# Mutating an antibody against a DUF982 protein

The target is a DUF982 domain-containing protein from Rhizobiaceae: MKAAEWSKVVWLEIGDGNPTRIRVSNSRQAAECLLERWSRKNNRAYKHAVMGCSRALKGLISDEIARIFLVEAAKQANYSFTVTKNENSVSKLEAEIAAITDQLLAAERAQISAH

The starting antibody Fv, with heavy (H:) and light (L:) chains each numbered sequentially: VH: QVQLQESGAELVRPGASVKLSCKASGYTFTDYNMNWVKQRPGQGLEWIGNIDAGNGKTNYNQKFKDKATLTVDKSSNTAYIQLSSPTSEDSAVYYCTRLDVDTTYWGQGTTLTVSA VL: DIQLTQSPALMSASPGEKVTMTCSASSSITDSYWYQQKPRSSPKPWIYLADSLASGVPARFSGSGSGTSYSLTISSMEAEDAATYYCQQFDNIPLTFGGGTKLELK

All structures and binding changes described here are computed predictions, not experimental observations.

## Round 1: H:N50S and H:L99N

H:Asn50 hydrogen-bonds to target Gly59's backbone, and H:Leu99 grazes target Ile61. What happens with serine and asparagine in their places?

The variant is expected to be a much weaker binder than the start. It has no reliable modelled placement, but serine may be too short to reach that backbone.

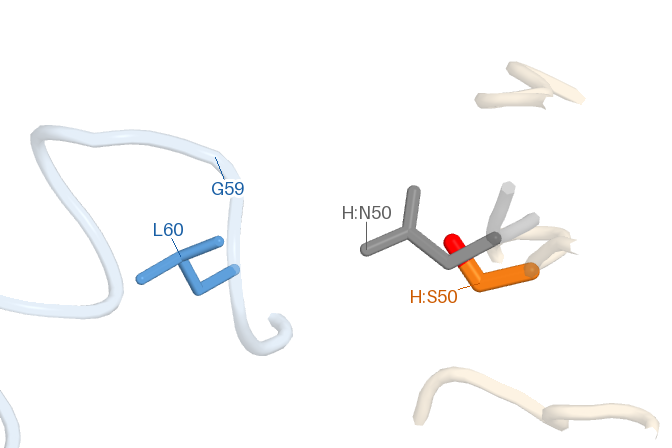
H:N50S near target Gly59 and Leu60, with the old side chain gray, the new one orange and target residues blue. Throughout, dashed lines are the polar contacts of just the one model drawn; the text follows the consensus of the predictions, so the two can differ.

## Round 2: L:D91L and L:L95Y

L:Asp91's backbone hydrogen-bonds to target Lys58, while L:Leu95 rests against target Leu60. How do leucine and tyrosine fare?

A much weaker binder is expected. Its contacts are uncertain, though tyrosine could crowd target Leu60.

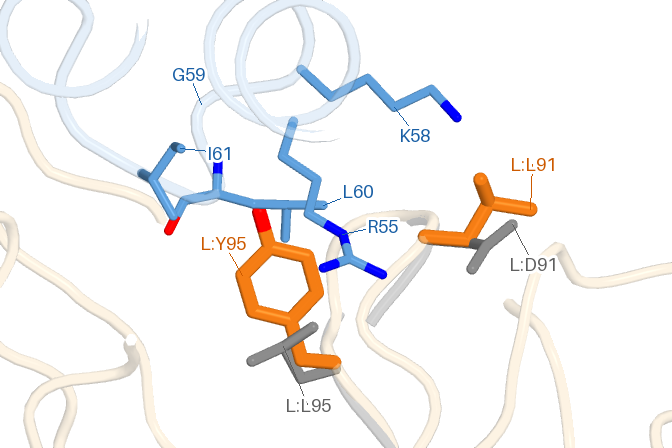
L:D91L and L:L95Y overlaid on the earlier pose, near target Lys58 and Leu60.

## Round 3: L:F90E and L:I93P

L:Phe90 lies against target Arg55, Leu60 and Ile61, and L:Ile93 against target Gly59 and Leu60. What do glutamate and proline do here?

They are expected to make a far weaker binder, with no dependable pose. A charge beside hydrophobic residues may be costly, or proline may distort the loop.

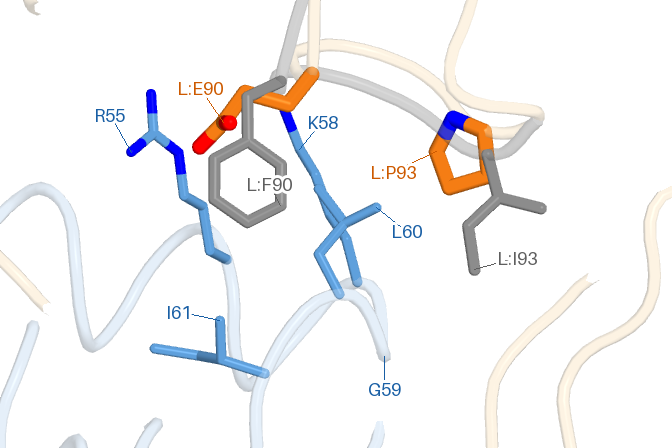
L:F90E and L:I93P overlaid on the earlier pose, near target Arg55, Leu60 and Ile61.

## Round 4: H:V101F and L:F90T

H:Val101 touches target Phe69. What if it grows to phenylalanine while L:Phe90, against target Arg55, Leu60 and Ile61, shrinks to threonine?

This should be a much weaker binder, by prediction. The geometry is unresolved, so crowding at H:101 and lost packing at L:90 are both possible.

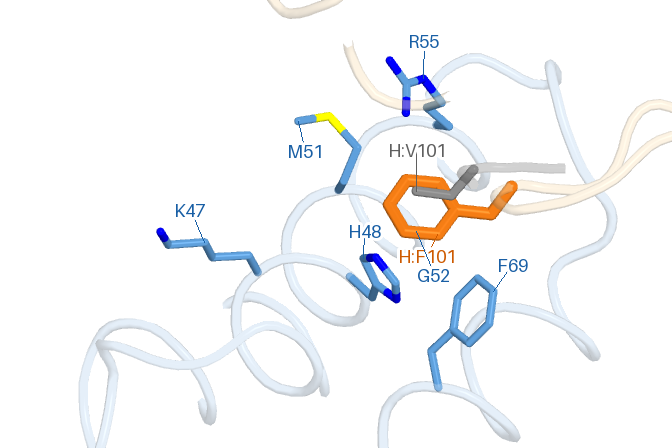
H:V101F near target His48, Met51 and Phe69.

## Round 5: L:Y48L and L:F90D

Framework residue L:Tyr48 hydrogen-bonds to target Arg44, and L:Phe90 covers target Arg55, Leu60 and Ile61. How do leucine and aspartate compare?

The expectation is a far weaker binder, which cannot be placed reliably. Leucine lacks the bonding hydroxyl, and aspartate may suit hydrophobic neighbours poorly.

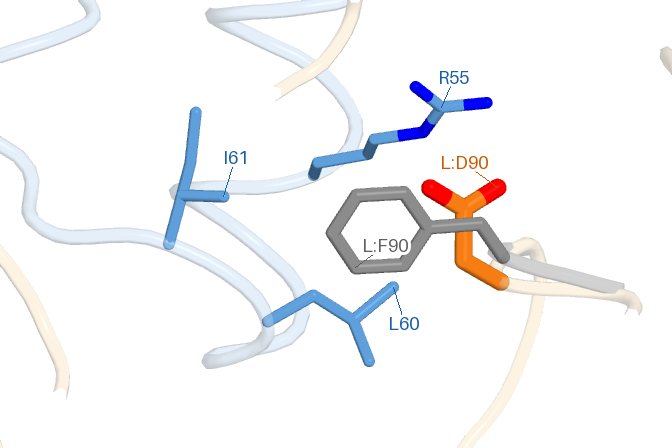
L:F90D overlaid on the earlier pose, near target Arg55, Leu60 and Ile61.

## Round 6: H:D102W and L:D31L

H:Asp102 sits against target His48, and L:Asp31 brushes target Met51. What follows when both become hydrophobic?

The result is expected to be a much weaker binder. No trustworthy contacts emerge, but removing acids near a basic target surface could be responsible.

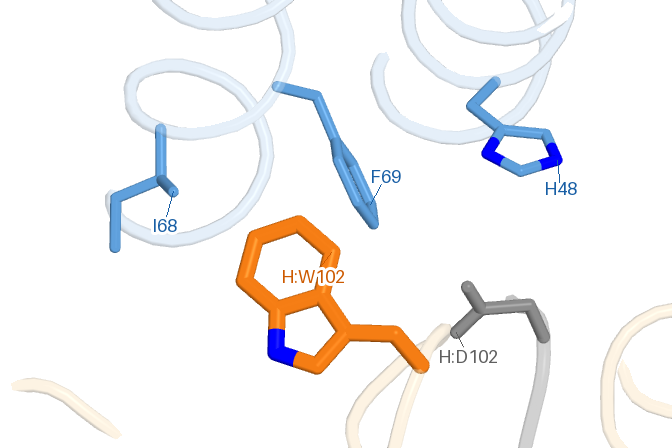
H:D102W near target His48, Ile68 and Phe69.

## Round 7: H:N33G and L:N92S

H:Asn33 hydrogen-bonds to the target backbone at Gly59 and Leu60, and L:Asn92 to target Lys58. How do smaller residues perform?

A far weaker binder is predicted, in an uncertain orientation. Glycine and serine probably cannot reproduce the amides' bonds.

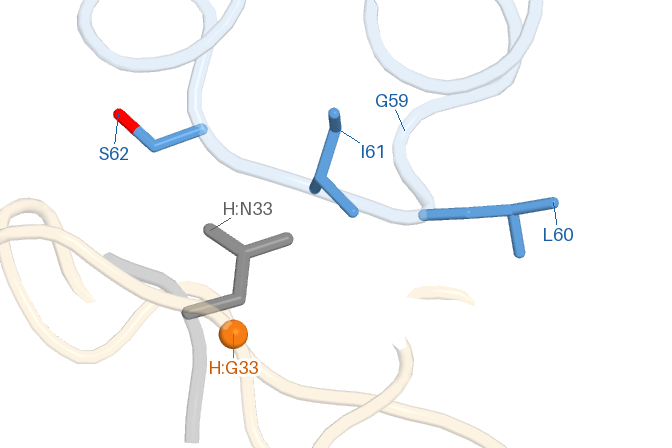
H:N33G beside target Gly59 through Ser62.

## Round 8: L:D31N and L:Y33F

L:Asp31 skims target Met51, while L:Tyr33 packs against and hydrogen-bonds to target Arg55. What comes of removing a charge and a hydroxyl?

The variant is expected to be a much weaker binder, so the start remains the running best. Without a clear pose, poorer polar pairing with target Arg55 is only a guess.

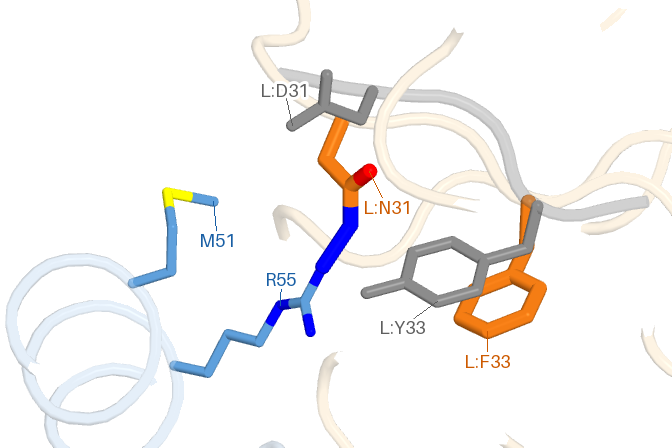
L:D31N and L:Y33F near target Met51 and Arg55.

## Round 9: H:L99E and L:I93A

H:Leu99 grazes target Ile61, and L:Ile93 rests on target Gly59 and Leu60. What do glutamate and alanine bring?

This design is expected to be a stronger binder and becomes the running best. H:Glu99 lightly touches target Ile65, and L:Ala93 target Leu60. The pose shifts, trading some packing for a salt bridge from L:Asp51 to target Arg44 and a backbone hydrogen bond from H:Asn33 to target Ser62. This reseating may matter more than either new side chain's contacts.

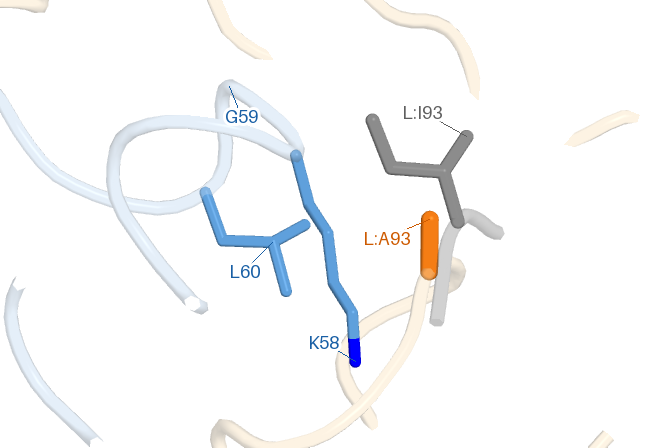
L:I93A near target Lys58, Gly59 and Leu60.

## Round 10: L:L49Q and L:F90Q

L:Leu49 now meets target His48 and Phe69, and L:Phe90 target Arg55 and Ile61. What if both become glutamine?

Predicted binding is about the same, and neither mutation is kept. Both positions lose packing, but L:Gln49's backbone bonds to target Arg44. L:Asp31 swaps its salt bridge with target Arg55 for a hydrogen bond to target His48. The exchanges plausibly cancel.

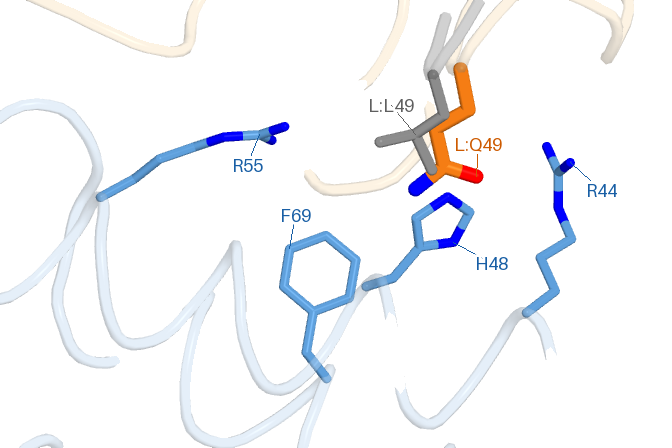
L:L49Q near target Arg44, His48 and Phe69.

## Round 11: H:N33S and L:D91L

H:Asn33 bonds to target Ser62, and L:Asp91 now forms a salt bridge with target Arg55. How do serine and leucine fare?

A weaker binder is expected. In a shifted pose, H:Ser33 only brushes target Ser62, while L:Leu91 retains just a backbone bond to target Lys58. Either lost polar contact could explain the decline.

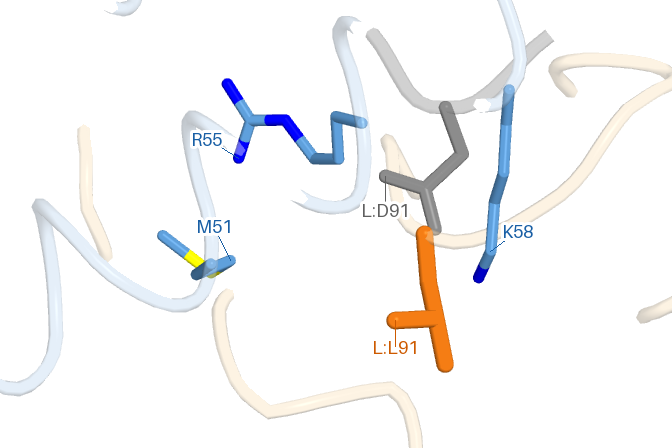
L:D91L near target Met51, Arg55 and Lys58.

## Round 12: H:D52N and L:L95V

H:Asp52 lies near target Asp63, and L:Leu95 against target Leu60. What happens with asparagine and valine?

The pair is expected to give a stronger binder and joins the running best. H:Asn52 has no persistent contact, and L:Val95 only grazes target Leu60. With no contact gained, relief of charge repulsion is the likeliest reason, although neither mutation is tested alone.

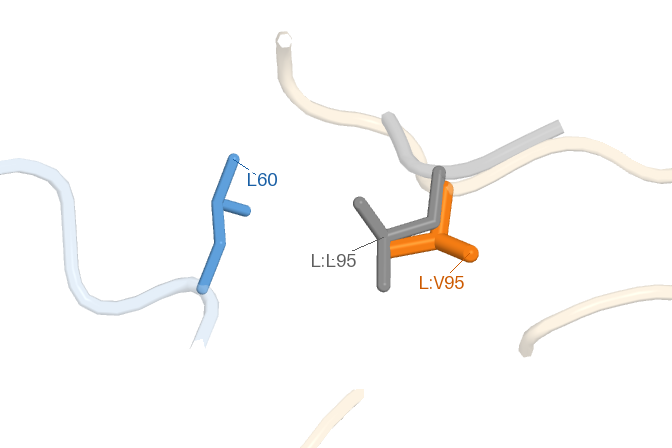
L:L95V beside target Leu60.

## Round 13: H:D31P and H:E99D

H:Asp31 presses against the like-charged target Glu64, and H:Glu99 skims target Leu60, Ile61 and Ile65. What do proline and aspartate change?

Expected binding is essentially unchanged, so the running best stays. Both new residues keep the same neighbours, but H:Tyr32 loses its packing against target Ile65, perhaps offsetting the reduced repulsion.

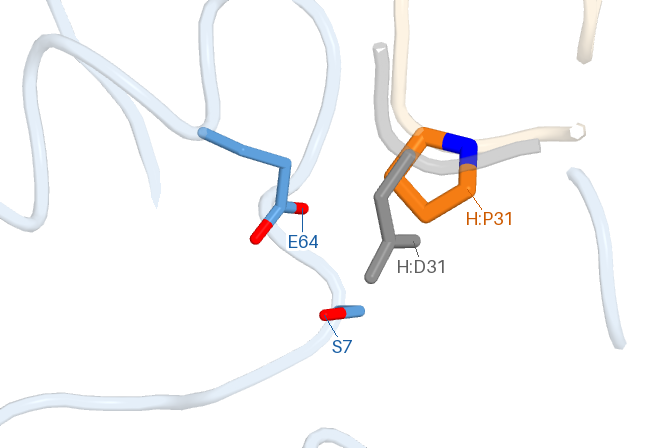
H:D31P near target Ser7 and Glu64.

## Round 14: L:T30G and L:L49F

L:Thr30 contacts target Met51, and L:Leu49 target His48. What if the former shrinks and the latter turns aromatic?

A stronger binder is expected, and both mutations carry forward. L:Gly30 brushes target Met51 and Arg55, while L:Phe49 spans target His48 and Phe69. Leucine can also reach both, so the benefit may owe as much to glycine letting its loop settle.

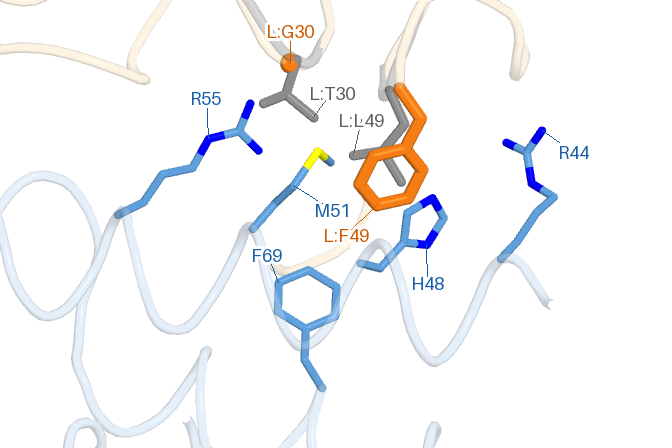
L:L49F and L:T30G near target His48, Met51 and Phe69, with the old binder overlaid on the new pose.

## Round 15: H:N55V and L:D91R

H:Asn55 rests on target Ala95, and L:Asp91 pairs with target Arg55. How do valine and arginine compare?

The variant is expected to be a weaker binder. H:Val55 only skims the target helix around Ala95. L:Arg91 forfeits the salt bridge and puts positive charge beside target Lys58, a likely penalty.

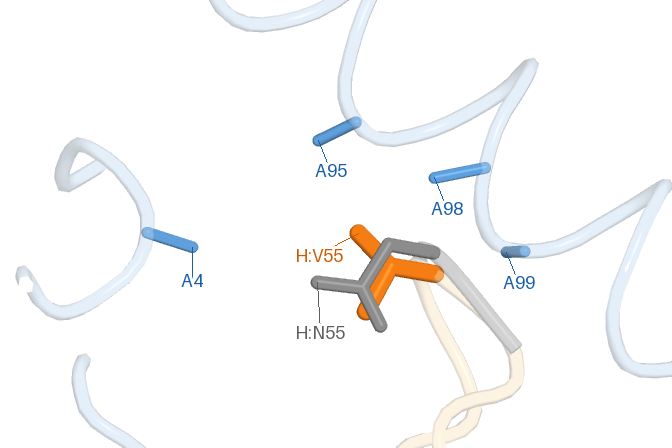
H:N55V near target Ala95 and Ala99.

## Round 16: H:N59Q and L:D91M

H:Asn59 hydrogen-bonds to target Lys58's backbone, and L:Asp91 bridges to target Arg55. What do glutamine and methionine offer?

The prediction is a weaker binder. H:Gln59 bonds to target Gly59's backbone instead, and L:Met91 lies against target Met51 and Arg55. That packing apparently does not replace the charge pair.

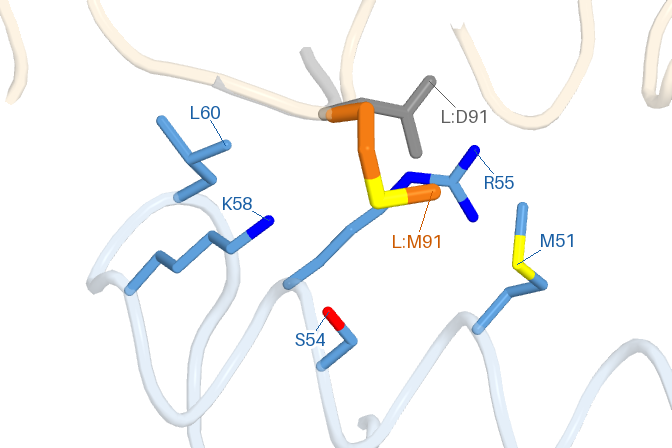
L:D91M near target Met51, Arg55 and Lys58.

## Round 17: H:E99S and L:V95G

H:Glu99 now packs against target Ile61 and Ile65, while L:Val95 grazes target Leu60. What follows from shortening both?

This is expected to be a weaker binder. H:Ser99 scarcely reaches target Ile65, and L:Gly95 makes no lasting contact. Lost packing probably outweighs new bonds to target Lys47.

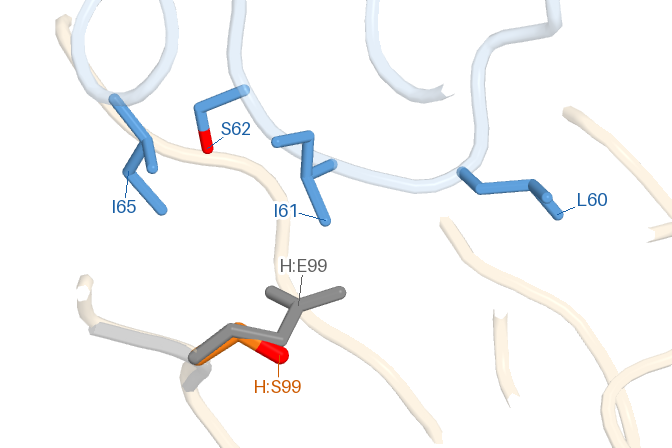
H:E99S near target Ile61 and Ile65.

## Round 18: L:F49L and L:F90L

L:Phe49 touches target His48 and Phe69, and L:Phe90 target Arg55 and Ile61. How does leucine do at both?

A comparable binder is expected, and the running best stands. L:Leu49 keeps both partners, L:Leu90 makes lighter contact, and L:Tyr33 gains a hydrogen bond to target Arg55. Neither ring seems essential here.

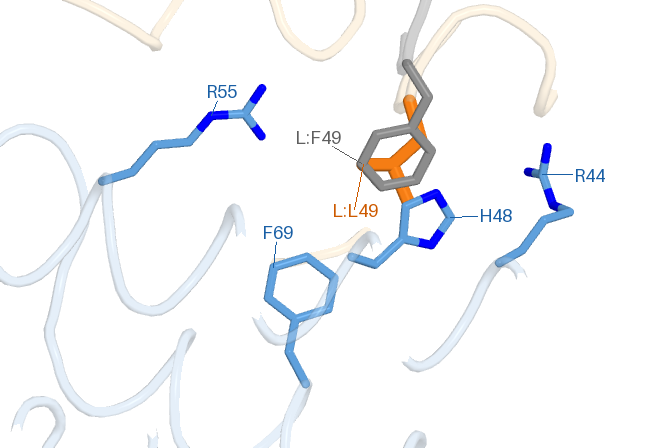
L:F49L near target His48 and Phe69.

## The design with H:D52N, H:L99E, L:T30G, L:L49F, L:I93A and L:L95V

The overall best comes from round 14. Its interface is confidently modelled, and it is expected to be a much stronger binder than the start.

Its sequence: VH: QVQLQESGAELVRPGASVKLSCKASGYTFTDYNMNWVKQRPGQGLEWIGNINAGNGKTNYNQKFKDKATLTVDKSSNTAYIQLSSPTSEDSAVYYCTREDVDTTYWGQGTTLTVSA VL: DIQLTQSPALMSASPGEKVTMTCSASSSIGDSYWYQQKPRSSPKPWIYFADSLASGVPARFSGSGSGTSYSLTISSMEAEDAATYYCQQFDNAPVTFGGGTKLELK

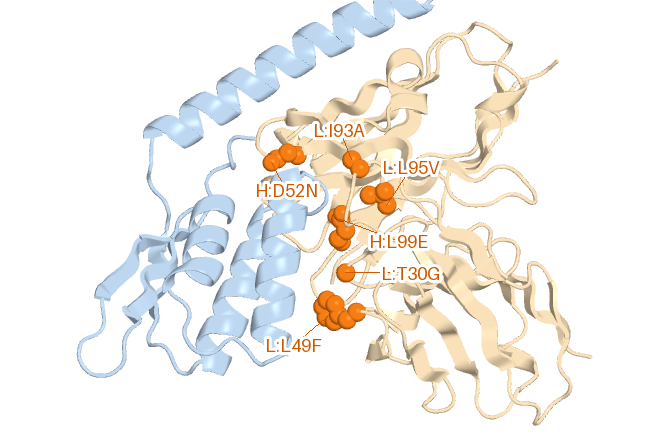
The final complex, with the target pale blue, the binder pale orange and mutated side chains as orange spheres.

## What this target wants

Because mutations come in pairs, single-position preferences are inferences. The predictions favor acids facing the target's arginines: L:Asp31 and L:Asp91 at Arg55, and L:Asp51 at Arg44. They also favor asparagines at H:33, H:50, H:59 and L:92, hydrogen-bonding along target Lys58 to Ser62, and a neutral H:52 near target Asp63.

Packing comes from H:Tyr32 and H:Glu99 around target Ile65, and from H:Val101 and L:Phe49 around target Phe69. Either acid appears acceptable at H:99, as do phenylalanine, leucine and glutamine at L:49 and L:90. Small residues suit L:30 and L:93, and valine suits L:95.

The predictions argue against replacing L:Asp91, shortening H:Asn33, putting an acid or threonine at L:90, and adding aromatic bulk at H:101, H:102 or L:95.